Interviewer: The target is a bacterial protein of the nuclear transport factor 2 family, possibly a single domain.

Its sequence: MASGMGTWEDREQIRELYARYAHTIDNGQWNEWLDCFTEDGVFESSRFGRHAGREGLRRFTAIYKESLGGAKPIHMMTNIAFSVNGDVATGGCYLAYFHCLNGKGVLSAVGHYTDRLRKVGGQWKFESRQVVVDGALPEHI

The starting nanobody: QLQLVESGGGLVQAGGSMRLSCAASRNVFIVVSGWHRQAPGKQRELVAKIYIGNTKYADSVKGRFTISRDNTKNTVYLQMNSLKVEDTAVYYCAARSAVDYKVYWGQGTQVTVSS

Structure prediction before any mutation:
Amino acid sequence: MASGMGTWEDREQIRELYARYAHTIDNGQWNEWLDCFTEDGVFESSRFGRHAGREGLRRFTAIYKESLGGAKPIHMMTNIAFSVNGDVATGGCYLAYFHCLNGKGVLSAVGHYTDRLRKVGGQWKFESRQVVVDGALPEHI
Amino acid sequence: QLQLVESGGGLVQAGGSMRLSCAASRNVFIVVSGWHRQAPGKQRELVAKIYIGNTKYADSVKGRFTISRDNTKNTVYLQMNSLKVEDTAVYYCAARSAVDYKVYWGQGTQVTVSS
């Protein structure tokens, strides 16, 4: 096994974690989204700021839900790459982010995640997840 | 071509209320919309905007004006309460279409606040 690869089980669990993050936040499954993070996990967003721990992440979900204004979000996470070293991993991916409203969808932002992961109780979780929006629909009018 | 149609303007007494509406002529995705106003001899200024579910207001209207959107009608509203003579202006609806990313403008509606 090459250095930084981990086991195939580790790699499959991490890929599932990236997918589960998107499915849960997109469907308003806030408790399941929180479970994607370690107890001390941190989410940081260029748009929404830094939110840490269970309480901080739950506050983020309320802020995020309100920001949607009834639109359905779709996070498409692509180009996922990561390196596994024991119970720790570092990784990232690209984001294509859509809003769907009234039967129509629009690409609202493109960006990238930078992630640190930790295996806790046999399960991979995000210890920290930072998203930077590299481009977005102009808000100026 | 997207057209924006304002309605609801007119004459109102100071302290009164008025609601402006702005309807899009076509069922297209409008990501951000809002209201500008221009008083005689002054530069046009942003009054309020709504981007998806996020709102922003000019300091001069915070707490008195509320922007909202009917998600099913491509219509944005500006509820104006506690109106002042200083709010007298032509109010212009503006919207950015997700199709071509251009900003479209309404023709404007006069709001006159009398003392």

Where is the site?

Designer: It spans the target's helix end and loop at S67 to G69, strand residues from H99 to V106, and the C-terminal tail, L137 to I141. All structures and binding outcomes here are computed predictions, not measurements.

Interviewer: Before I order G53S, in CDR2, does it hurt binding?

Designer: Yes, predicted binding suffers, so the start remains the parent, the best design so far. Glycine makes a backbone-to-backbone hydrogen bond with target S67. The serine design cannot be placed reliably, so crowding is only a guess.

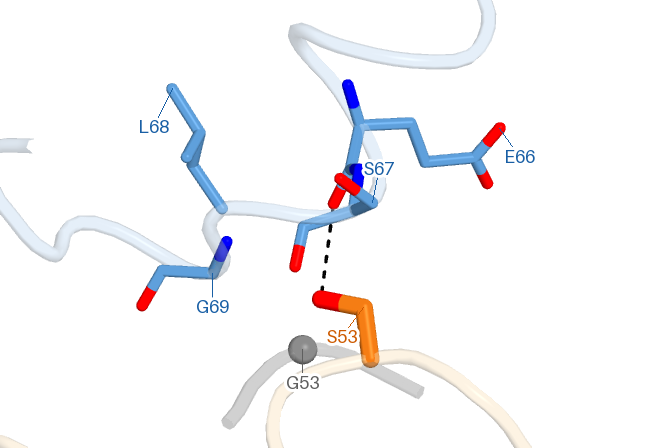
G53S beside target E66 to G69, with the old residue gray, the new orange and the target's residues blue. The close-ups each come from a single predicted structure, whose polar contacts are dashed; a bond that most other predictions lack is treated as absent in the text.

Interviewer: Good or bad for binding: I52F, next door?

Designer: Very good, by prediction, and it becomes the parent. Isoleucine touches target L68 and H99, while phenylalanine lies against A71 and H99. Binder N54 also gains a hydrogen bond to the target's S67 backbone. The larger ring probably fills this spot better.

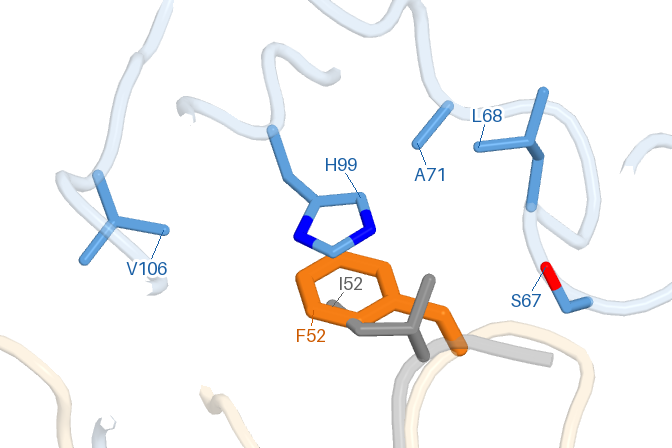
I52F with target L68, A71 and H99.

Interviewer: Is the Y101L design, changed in CDR3, a weaker or stronger partner?

Designer: Neither, as modelled, so the parent stays. Tyrosine rests on target L137 and leucine only grazes it, suggesting the ring is dispensable.

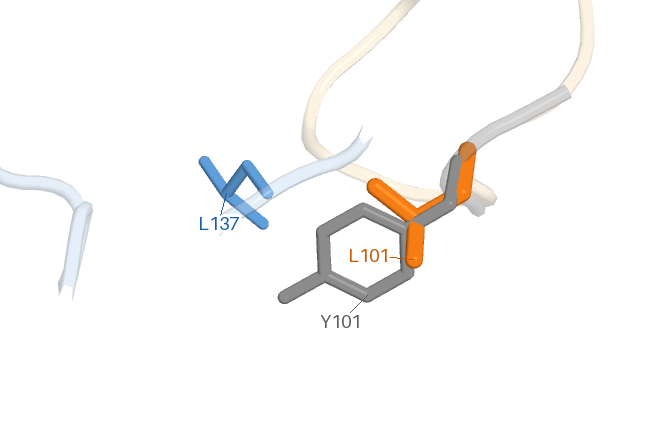
Y101L beside target L137.

Interviewer: Would K49Y with Y51R, both in CDR2, hurt binding?

Designer: Yes, binding is expected to weaken, and both are dropped. Tyrosine 49 lies along the target's tail but loses lysine's hydrogen bond to the E139 backbone. Arginine 51 keeps contact with target E139, loses H99 and brings positive charge near R47. Repulsion or the lost bond could be responsible.

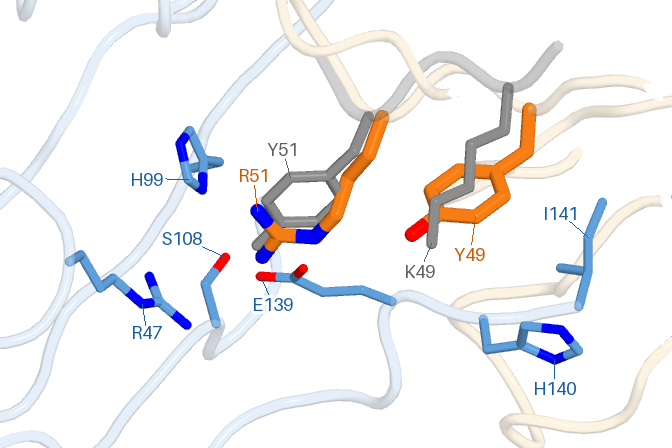
K49Y and Y51R with target R47, H99 and E139 to I141.

Interviewer: Good or bad: V99D, in CDR3?

Designer: Neither, the prediction says, and the parent stands. Neither valine nor aspartate makes lasting contact with the target.

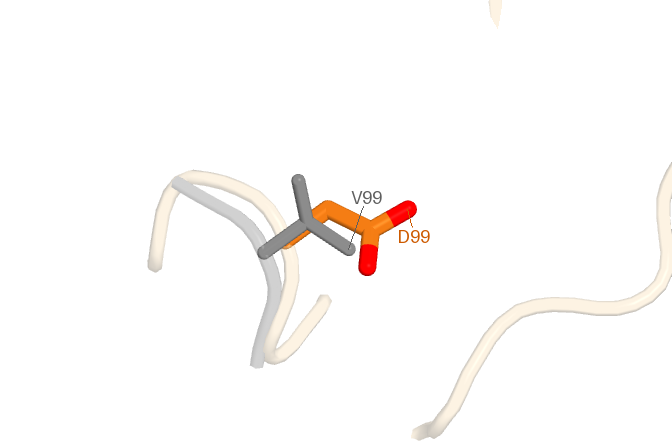
V99D, with no target residue near enough to draw.

Interviewer: Do V99D and Y101L together make a weaker or stronger partner?

Designer: Stronger, as computed, and this is the new parent. Aspartate stays off the target, leucine takes over tyrosine's contact with target L137, and binder F29 regains a contact with target H99. Each change alone is neutral, and the contacts don't clearly explain why the pair helps.

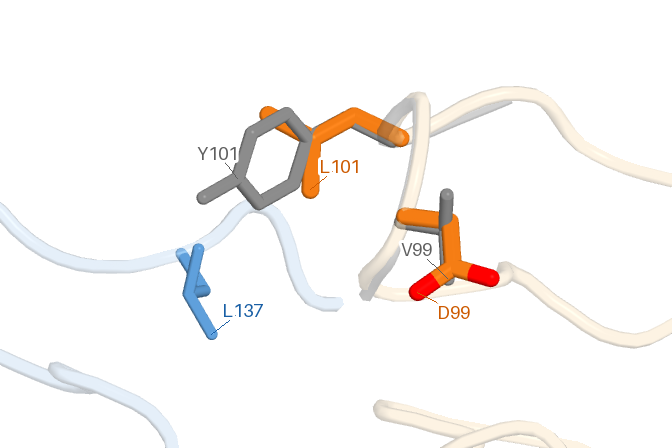
V99D and Y101L with target L137.

Interviewer: Before I order R96F, in CDR3, does it cost any binding?

Designer: Yes, predicted binding falls sharply, so arginine stays. It hydrogen-bonds to the backbone of target P138 and H140. Phenylalanine touches target L137 and H140 but has no side-chain donor. New polar contacts from binder K49 and Y51 apparently cannot compensate.

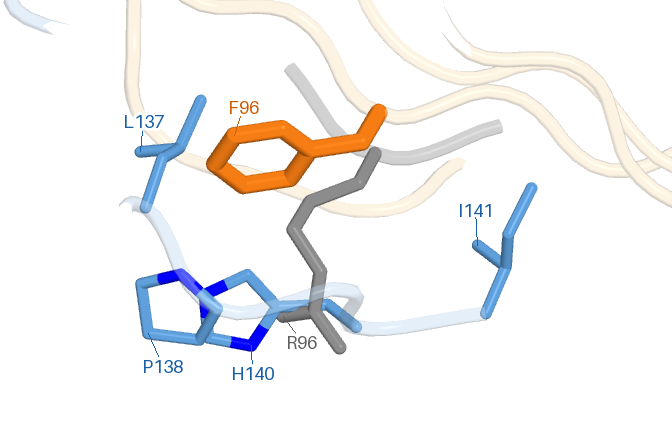
R96F with target L137, P138 and H140.

Interviewer: Good or bad: N27W with G34F, in CDR1?

Designer: Predicted binding is about level, so neither is kept. The old residues hardly reach the target, whereas tryptophan meets its L101, N102 and K104, and phenylalanine its E139 to I141. However, binder V32 and L46 lose their packing on target I141, and binder H36 its hydrogen bond there. Gains and losses may cancel.

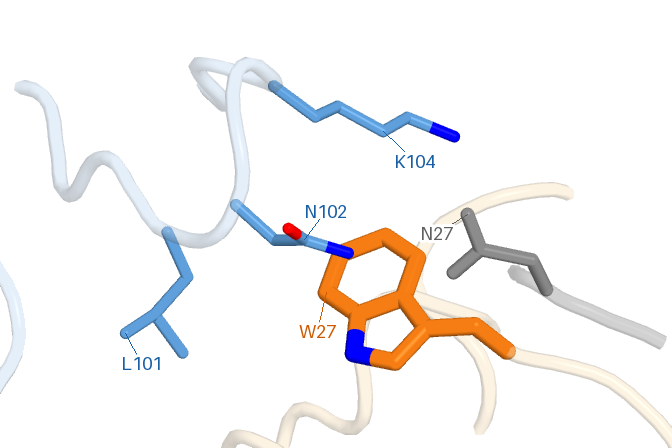
N27W with target L101, N102 and K104.

Interviewer: Is the design with G53D and L101Y weaker or stronger?

Designer: Much weaker, by prediction, and it is set aside. The parent's glycine bonds to target S67 and its leucine touches L137, but there is no trustworthy new structure to compare. L101Y alone would recreate the V99D design, a smaller step back, so I suspect the aspartate at 53.

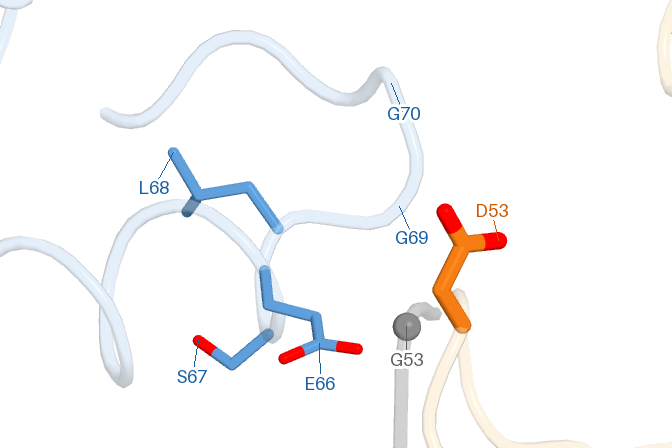
G53D beside target E66 to G70.

Interviewer: Does N27P with G53M hurt binding?

Designer: Yes, modelled binding suffers badly, and the parent stays. Proline touches target N102, where asparagine skimmed K104. Methionine presses on target F48 and S67 without glycine's backbone bond. The nanobody shifts, and its N54 also loses its bond to target S67. Bulk at 53 may push the loop away, though proline could contribute.

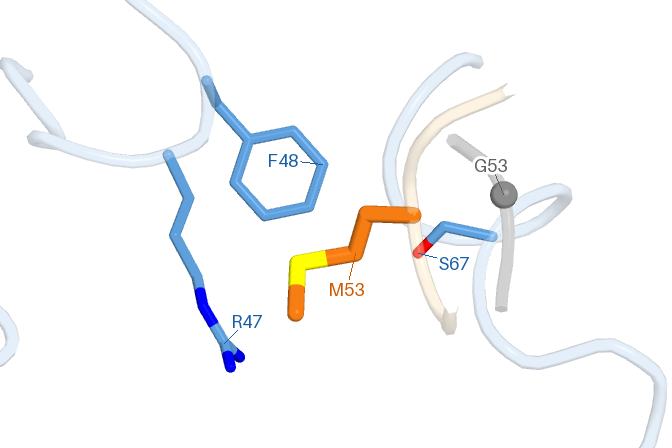
G53M with target R47, F48 and S67, the old binder overlaid on the new pose.

Interviewer: Good or bad: F29L in CDR1 with V103Y in CDR3?

Designer: Bad for predicted binding, so neither carries forward. Leucine keeps target K104 and V106 and adds G105, but lacks phenylalanine's reach to H99 and L101. Tyrosine keeps valine's contact with target I141 and hydrogen-bonds to H140, while binder R96 loses its own bond there. Either change could carry the cost.

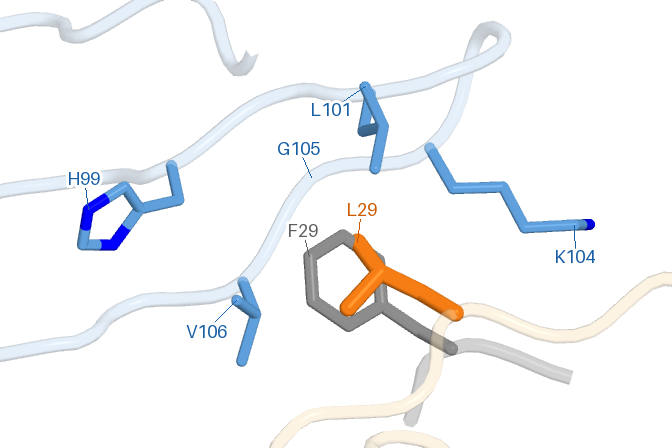
F29L with target H99, L101 and K104 to V106.

Interviewer: Is N54L, in CDR2, a weaker or stronger partner?

Designer: Apparently neither, in the prediction, and the parent is unchanged. Leucine still touches target S67 but gives up asparagine's hydrogen bond to its backbone, so that bond seems to matter little.

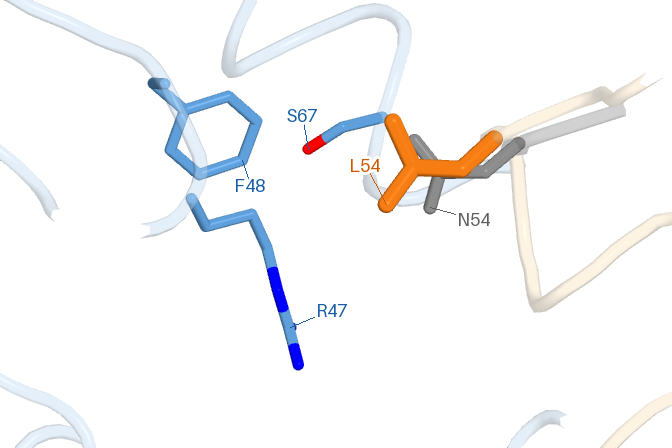
N54L with target R47, F48 and S67.

Interviewer: Before N54S with T55P goes on the order sheet, does it hurt?

Designer: No, it is predicted to help, and it becomes the parent. Serine only brushes target S67, giving up the hydrogen bond, and position 55 has no stable contact before or after. Nearby, binder Y51 now packs against target L137 and bonds to its backbone. Proline may stiffen CDR2 in a useful shape, but neither change is seen alone.

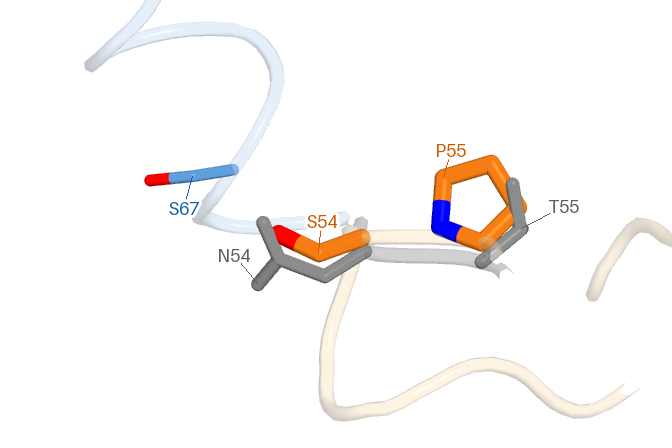
N54S and T55P beside target S67.

Interviewer: Good or bad: Y51N with G53T?

Designer: Very bad, as computed, so both are dropped. Asparagine hydrogen-bonds to target E139 but loses tyrosine's hold on L137. Threonine touches target R47 and F48 in place of glycine's bond to S67. That fits a need for glycine, although losing the tyrosine may matter too.

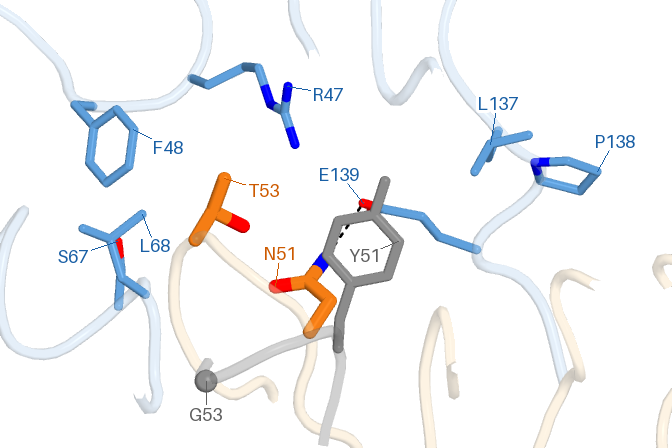
Y51N and G53T with target R47, F48, S67, L137 and E139.

Interviewer: Is S54K with A94W, in CDR3, weaker or stronger?

Designer: Far weaker, the prediction says, and the parent stands. Lysine touches target S67 more fully than serine does. Tryptophan, like alanine, contacts target I141, but binder V32 and H36 lose hold of that residue. Since position 54 accepts several side chains, I suspect the large ring displaces the tail.

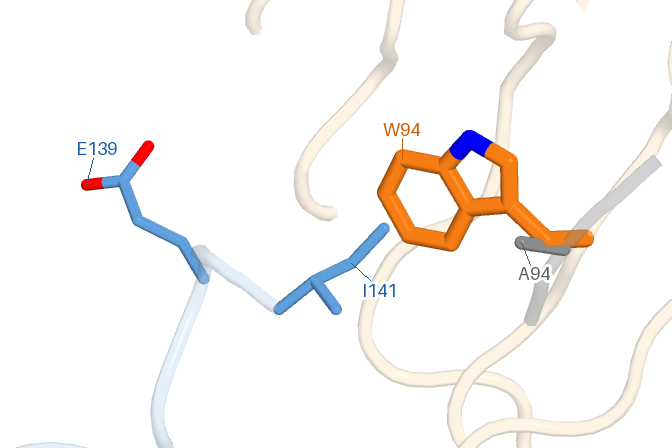
A94W with target E139 and I141.

Interviewer: Which design ranks highest overall?

Designer: The one carrying I52F, N54S, T55P, V99D and Y101L. Its predicted binding is far better than the start's, and its interface is modelled with confidence.

Its sequence: QLQLVESGGGLVQAGGSMRLSCAASRNVFIVVSGWHRQAPGKQRELVAKIYFGSPKYADSVKGRFTISRDNTKNTVYLQMNSLKVEDTAVYYCAARSADDLKVYWGQGTQVTVSS

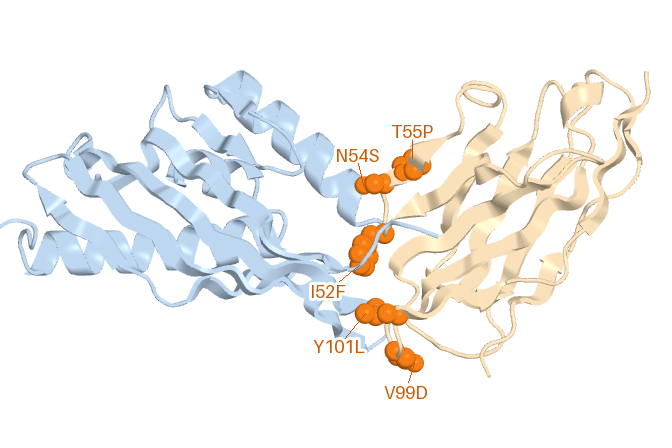
The whole final complex, with the target pale blue, the binder pale orange and side chains that differ from the start as orange spheres.

Interviewer: What does this target want from a binder?

Designer: The predictions favor aromatic rings against the target's strands around H99: phenylalanine at binder position 52, and probably at 29. Along the target's tail, they favor side chains that hydrogen-bond to its backbone, most clearly binder R96, alongside H36, K49 and Y51. Target I141 sits among compact nonpolar side chains, the binder's V32, L46, A94 and V103. Binder G53 pairs with the backbone of target S67. Two binder pairs are also favored, each taken together: S54 with P55, and D99 with L101.

They argue against replacing binder G53, since every design that does so ranks lower, and against trading R96's hydrogen bonds for a nonpolar ring. More tentatively, because those changes come in pairs, avoid bulk at binder position 94 and positive charge near target R47.